Nanobody variants against SpoVG

An asparagine sits at the centre of this site, on a helix rich in charged side chains, with isoleucine and leucine exposed between them. It belongs to the target, the bacterial putative septation protein SpoVG. Nothing here has been assayed: every structure and every effect on binding is a model's prediction.

Target sequence: MEVTEVRVFTVEEEKLKAYVTIIFDDCFVIRDLKVINGKTGLFVAMPSRKRKDGRFKDLAHPLDNETRKRIEDKVIEEYNKEILRKEVHNVKTDR

Starting nanobody (VHH): EVQLVESGGGLVQPGGSLRLSCAASGFTFGGRYTIGWVRRAPGKGEELVAYIMISSGSTWYADSVKGRFTISADISKNTAYLQMNSLRVEDTAVYYCARVGSISPSDVNRVYWGQGTLVTVSS

Folding the sequences together gives this model.
């Protein structure tokens, strides 16, 4: 199962930085992942639902640390690319 | 303060090669930084050419340069490189190095730009 596409929609907030959609093998989609600006850096939150007891439960999540790292790295890579793409026109041009 | 300094541009004939350097100061390569190259040709828009995510070594290339350009980083020298082979006239542009990514909340959306280095591909 391979990540084949990551879609990032950036937002103008201090903590929530982006909504993320991941497509696996060009045939399966997971929506509503988030890039979060945490105390020690960016991390990727899985889609979740608030339960009746007030706790959040992930609707989809990796089963091991290696898979989680691979997904997070690809999401953060795409986030950084999107930031750079949005800022490409702000490169100084009078030099 | 964070600075990026590009070097290695110049005049080269079609089919030739150049290696651009992007020396960083004010931060150390590490973590989830992305170092990228953007080019601007006279009378054309800006194009993201390539990037490398330092922590993973993962790279990306625009279709226009894939197979001809290679991005790399030397963490010990705090320097990223763009090896440009099989150069074409349409590769003529000012090439800018950029850094994006954060270790801290205050820096998360900041893109740092170099001043650019001119690459001219002409007979």
């Amino acid at each position: 199962m391979e990540v084949t596409e990551v879609r990032v929609f950036t937002v103008e907030e201090e903590k929530l930085k982006a909504y993320v959609t991941i497509i696996f093998d060009d045939c399966f989609v997971i929506r509503d992942l988030k890039v979060i600006n945490g105390k020690t850096g960016l991390f990727v939150a899985m889609p979740s639902r608030k339960r009746k007891d007030g706790r959040f439960k992930d609707l989809a999540h990796p089963l091991d640390n290696e898979t989680r790292k691979r997904i997070e790295d690809k999401v953060i890579e795409e986030y950084n690319k999107e930031i750079l793409r949005k800022e490409v026109h702000n490169v100084k041009t009078d030099r | 303060e964070v600075q990026l300094v590009e070097s290695g541009g110049g005049l080269v004939q079609p089919g030739g090669s150049l290696r651009l350097s992007c020396a960083a100061s004010g931060f150390t390569f590490g973590g989830r930084y992305t170092i990228g190259w953007v080019r601007r040709a006279p009378g054309k828009g800006e194009e993201l050419v390539a990037y490398i995510m330092i922590s993973s070594g993962s790279t990306w290339y625009a279709d226009s340069v894939k197979g001809r350009f290679t991005i790399s980083a030397d963490i010990s020298k705090n320097t990223a490189y763009l090896q440009m082979n099989s150069l074409r006239v349409e590769d003529t542009a000012v090439y800018y190095c950029a850094r994006v990514g954060s270790i801290s909340p205050s820096d998360v959306n900041r893109v740092y730009w170099g001043q650019g280095t001119l690459v001219t591909v002409s007979s």

Numbering is sequential along each chain and follows no antibody scheme. The central asparagine is target Asn80, which meets the binder's CDR1 and CDR3 loops. CDR2 lies over target Ile76, Glu77 and Lys81, while the framework covers target Leu84 and Val88. The starting design is the first lead, and each round tests a mutation against the current lead.

Round 1 tries S56H in CDR2, which is expected to hurt binding. Binder Ser56 only grazes target Asp73, and with histidine there the complex cannot be modelled with confidence. The ring may be too bulky for this spot, though there are no reliable contacts to confirm it. Serine stays.

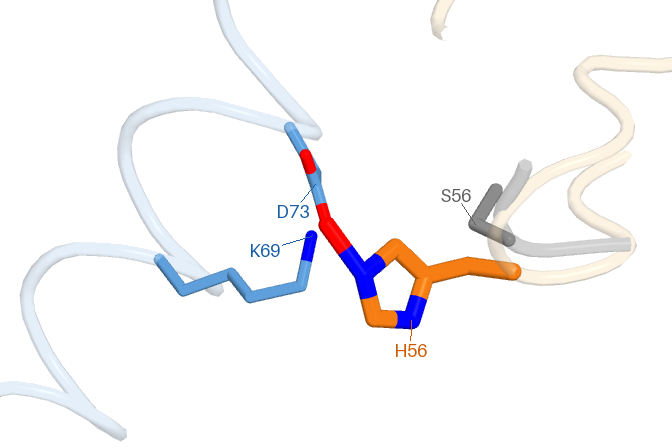
S56H is shown with target Lys69 and Asp73, with the old side chain in gray, the new one in orange and the target's residues in blue. Throughout, dashed lines are the polar contacts of just the one model drawn; the text follows the consensus of the predictions, so the two can differ.

In round 2, the CDR1 mutation T34Y is expected to hurt. Binder Thr34 both hydrogen-bonds to target Asn80 and rests against it, whereas the tyrosine variant has no dependable placement. Tyrosine also has a hydroxyl, but holds it much farther from the backbone, so it probably cannot reproduce threonine's close fit. The mutation is dropped.

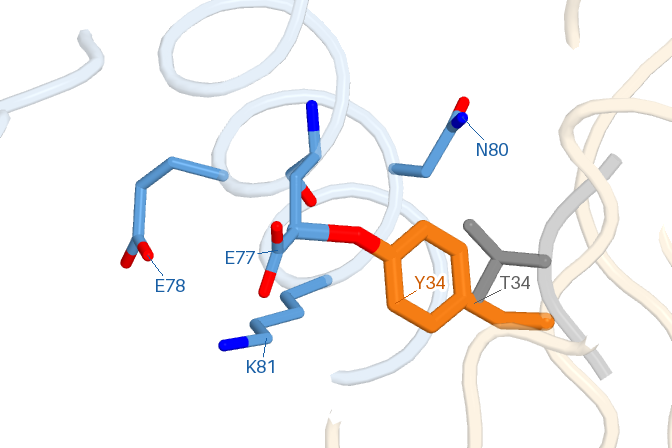
T34Y is shown with target Glu77, Glu78, Asn80 and Lys81.

Round 3 moves to CDR3 with V100M, and the prediction is that it hurts. Binder Val100 sits against target Asn80 and Ile83. Methionine is still hydrophobic, yet it leaves the binding geometry uncertain. A compact, branched side chain may suit this space better than a long, flexible one, and the current lead keeps valine.

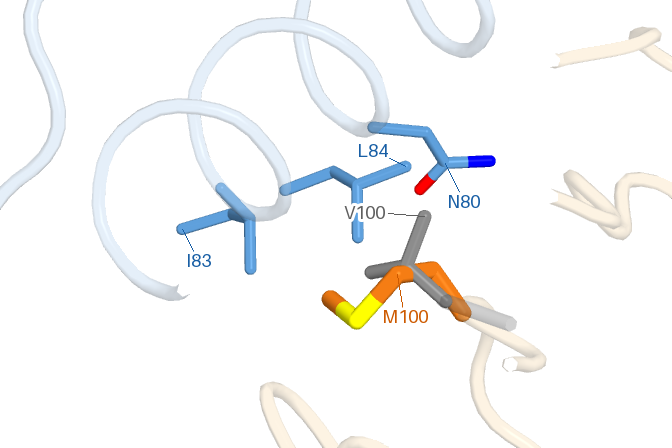
V100M appears beside target Asn80, Ile83 and Leu84.

S56T, in round 4, is expected to help. Where serine only brushes target Asp73, binder Thr56 settles against it. Threonine keeps the hydroxyl and adds a methyl group, which plausibly fills a small gap without the bulk of histidine. The variant comes out ahead even though binder Arg32 loses its salt bridge to target Asp73 in this model. S56T is carried forward.

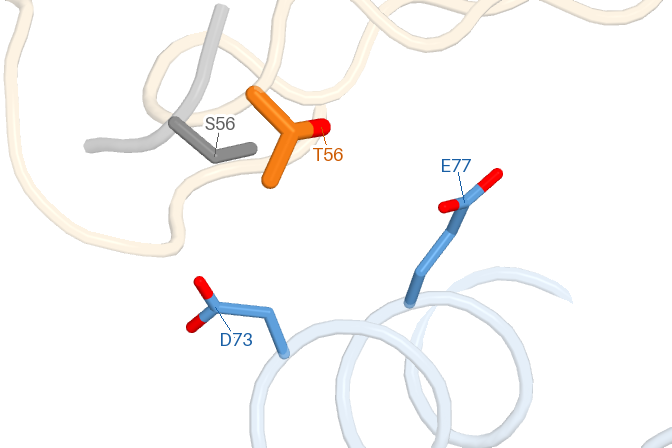
S56T is shown with target Asp73 and Glu77.

Round 5 makes M53F in CDR2, and it is expected to help greatly. Binder Met53 lies on target Ile76 and Glu77, and phenylalanine keeps both partners while also reaching target Asp73. A flat, rigid ring may cover the isoleucine and the carbon portions of the neighbouring acids more effectively, with less flexibility to give up on binding. The current lead now carries M53F/S56T.

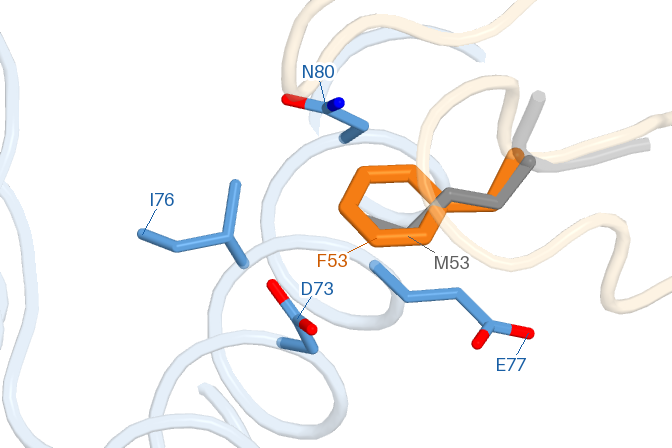
M53F is drawn among target Asp73, Ile76, Glu77 and Asn80.

For round 6 the mutation is Y33L in CDR1, which is expected to help. Binder residue 33 makes only marginal contact with target Asn80, whether it is tyrosine or leucine, so the contacts do not explain the gain. One possibility is an effect on how the loop presents its neighbours, binder Arg32 and Thr34. The current lead becomes Y33L/M53F/S56T.

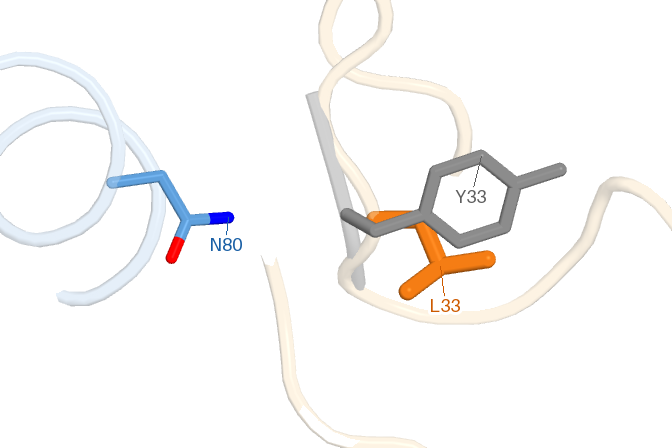
Y33L is shown near target Asn80.

Round 7 tests Y51V in CDR2, a change expected to hurt. Binder Tyr51 hydrogen-bonds to target Glu77 and lies against both that residue and target Lys81. Valine retains only the lysine contact. Being short and without a hydroxyl, it cannot engage the glutamate in the same way, which is the likely cost. Tyrosine is retained.

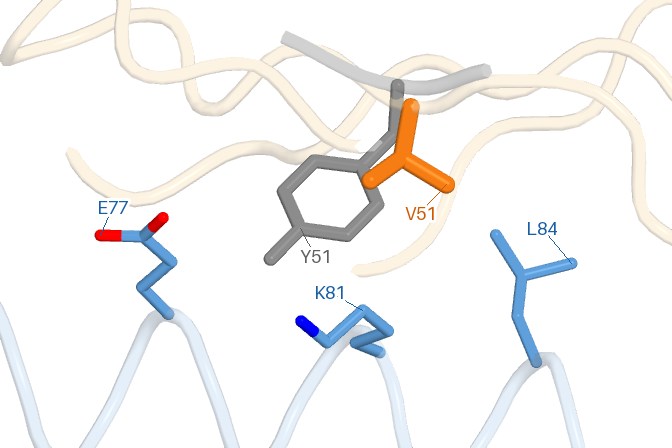
Y51V appears with target Glu77, Lys81 and Leu84.

N109E in CDR3, the mutation in round 8, is expected to make little difference. Binder Asn109 hydrogen-bonds to target Tyr79. Glutamate gives that up for close contact and a salt bridge with target Lys17, and elsewhere binder Trp113 gains a hydrogen bond to target Glu87. The exchange may simply be even, since pairing charges at a surface costs them favourable contact with water. The current lead is unchanged.

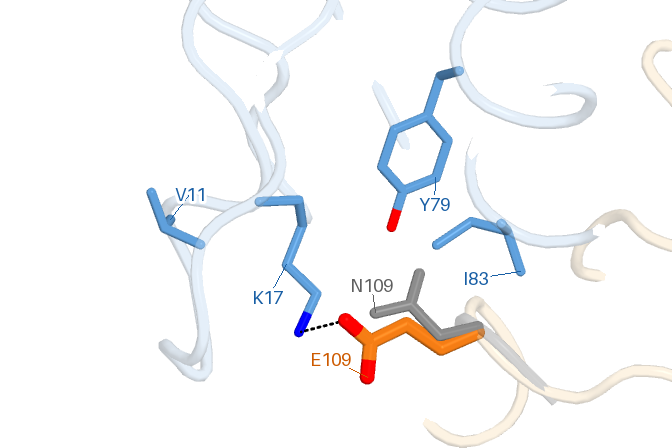
N109E is shown with target Val11, Lys17, Tyr79 and Ile83.

Round 9 tries N109Q, with an essentially neutral predicted effect. Glutamine preserves asparagine's hydrogen bond to target Tyr79, and its longer chain also rests on target Lys17 and Ile83. The added contact brings no evident benefit, perhaps because a more flexible side chain has to be held still to make it. Asparagine stays.

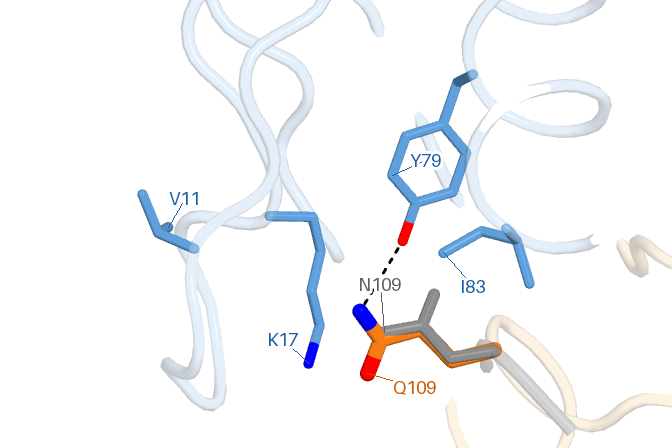
N109Q is drawn beside target Val11, Lys17, Tyr79 and Ile83.

In round 10, P105S in CDR3 is expected neither to help nor to hurt. Binder Pro105 touches target Lys39 and makes a backbone hydrogen bond to target Asn37. Serine loses the lysine contact but keeps the backbone bond, while binder Glu46 gains a hydrogen bond to target His89. This position seems to work mainly through its backbone, which either residue can supply. The mutation is not adopted.

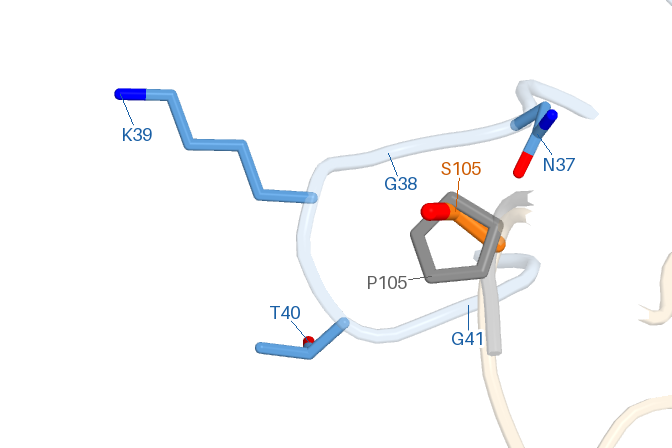
P105S is shown along the target stretch from Asn37 to Gly41.

Round 11 introduces V111I in CDR3, and predicted binding stays about level. Binder Val111 contacts target Glu87, and isoleucine extends that contact to target Ile83 and Leu84. Meanwhile binder Trp113 loses its own contact with target Glu87, so the larger side chain may redistribute packing more than improve it. The current lead keeps valine.

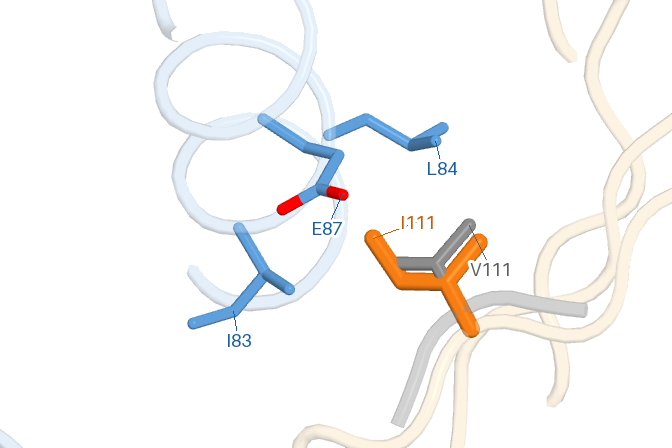
V111I appears with target Ile83, Leu84 and Glu87.

Round 12 makes F53M, which is expected to hurt badly. Here the restored methionine touches target Asp73, Ile76 and Glu77, just as phenylalanine does, and binder Arg32 even gains a hydrogen bond to the backbone of target Leu42. The list of partners therefore does not explain the loss. Taken with round 5, this suggests that the ring's shape and rigidity matter more than merely reaching target Asp73. Phenylalanine stays.

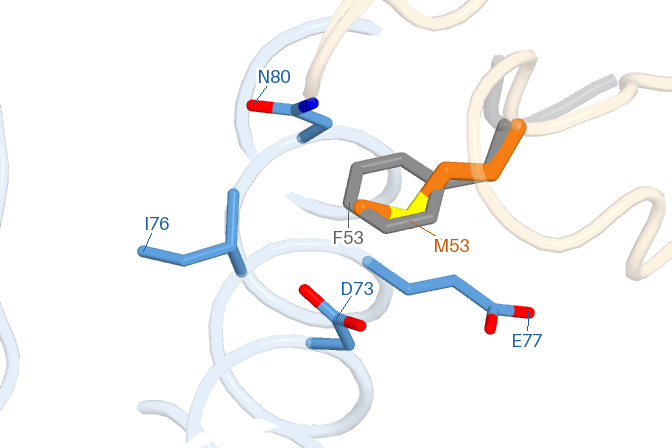
F53M is shown with target Asp73, Ile76, Glu77 and Asn80.

With F53Y in round 13, no real change in binding is expected. Tyrosine covers the same target residues as phenylalanine and adds a hydrogen bond to target Asp73, while binder Pro105 picks up contact with target Thr40. The shared ring appears to do the work, and the new bond may only repay the cost of taking the hydroxyl out of water. The current lead is kept.

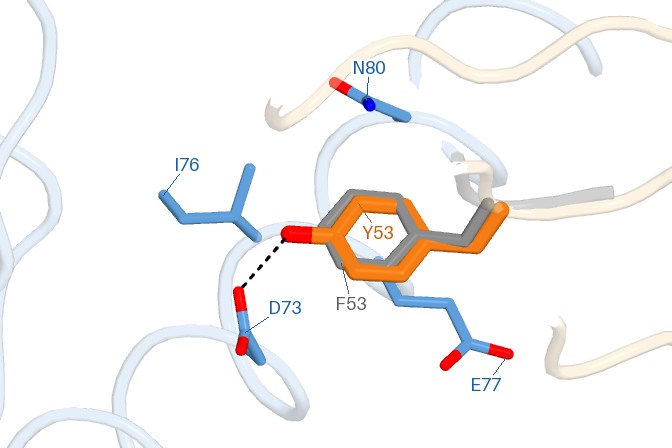
F53Y is drawn among target Asp73, Ile76, Glu77 and Asn80.

Round 14 tests N109M, and the expected effect is close to nil. Methionine gives up asparagine's hydrogen bond to target Tyr79 and hardly reaches that residue. Since amide, acidic and hydrophobic side chains all fare alike at binder position 109, it probably contributes little to predicted affinity. Asparagine remains.

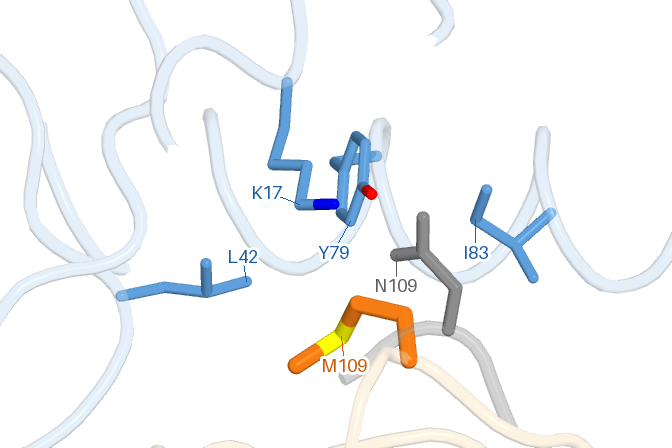
N109M is shown with target Lys17, Leu42, Tyr79 and Ile83.

F53K, in round 15, is expected to hurt severely. Phenylalanine's seat on target Asp73, Ile76 and Glu77 gives way to a complex too uncertain to interpret. Lysine might look like a natural partner for the acids, but like methionine it is flexible and has no ring, and it would also bring a charge close to the isoleucine. The patch seems to favour an aromatic face over a complementary charge. The mutation is discarded.

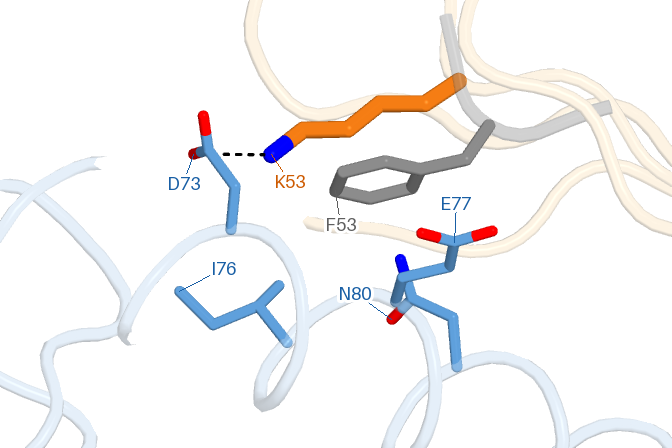
F53K appears beside target Asp73, Ile76, Glu77 and Asn80.

Round 16 tries T56H, and the model expects it to hurt. Histidine keeps threonine's contact with target Asp73 and adds a hydrogen bond to it, so the contacts alone do not account for the result. Histidine has now fallen behind both serine and threonine, which is consistent with a position that prefers a small hydroxyl-bearing side chain. Threonine stays.

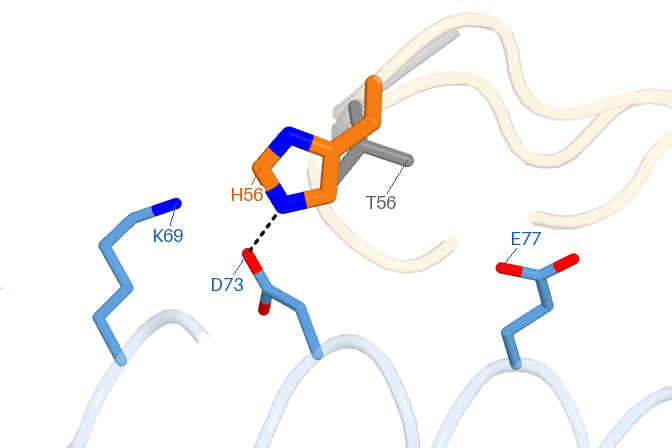
T56H is shown with target Lys69, Asp73 and Glu77.

In round 17, the CDR2 mutation S55R is expected to leave binding much as it is. Binder Ser55 hydrogen-bonds to target Asp73, whereas arginine lies against that aspartate and forms a salt bridge. Binder Arg32 loses its own bridge to the same residue, which is present in the current lead's model, so one arginine may just be replacing the other. Elsewhere, binder Arg32 gains a hydrogen bond to the backbone of target Leu42, and binder Pro105 and Asn109 gain packing against target Thr40 and Tyr79, respectively, without a net benefit. Serine is retained.

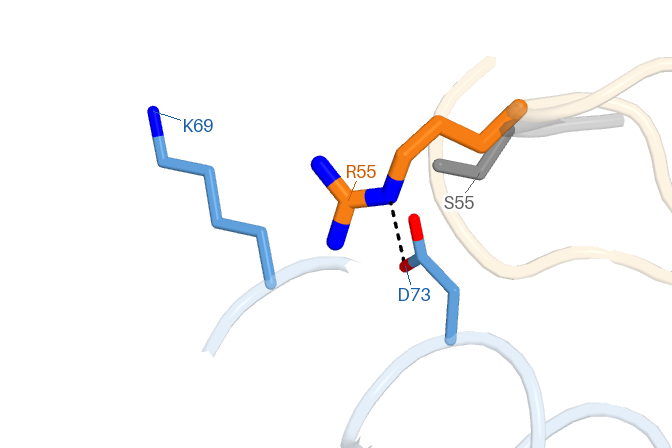
S55R is drawn with target Lys69 and Asp73.

The best design overall is Y33L/M53F/S56T. Its interface is modelled with confidence, and it is predicted to bind far better than the starting nanobody.

Final sequence: EVQLVESGGGLVQPGGSLRLSCAASGFTFGGRLTIGWVRRAPGKGEELVAYIFISTGSTWYADSVKGRFTISADISKNTAYLQMNSLRVEDTAVYYCARVGSISPSDVNRVYWGQGTLVTVSS

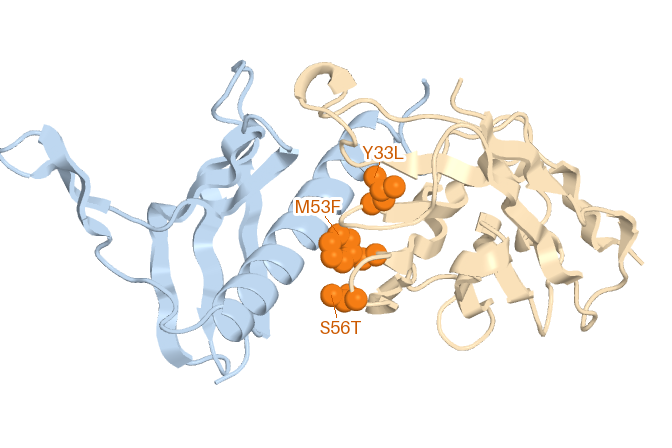
The whole final complex is shown with the target in pale blue, the binder in pale orange and the side chains that differ from the start as orange spheres.

The predictions favour a binder that fits closely along the target helix. The strongest preference is for an aromatic ring, phenylalanine or tyrosine, at binder position 53 over target Asp73, Ile76 and Glu77. Around it they favour threonine at binder position 56 against target Asp73, and tyrosine at 51 reaching target Glu77 and Lys81. Near target Asn80, the compact binder residues Thr34 and Val100 do better than the larger replacements tried, and leucine is preferred to tyrosine at 33 for reasons the contacts leave open.

Binder positions 55, 105, 109 and 111 tolerate the substitutions tested, and new salt bridges or extra packing there bring no predicted gain. The changes to avoid, according to the predictions, are methionine or lysine at binder position 53, histidine at 56, added bulk at 34 or 100, and shortening 51 to valine. Although this surface is highly charged, side-chain shape appears to count for more than added charge pairing.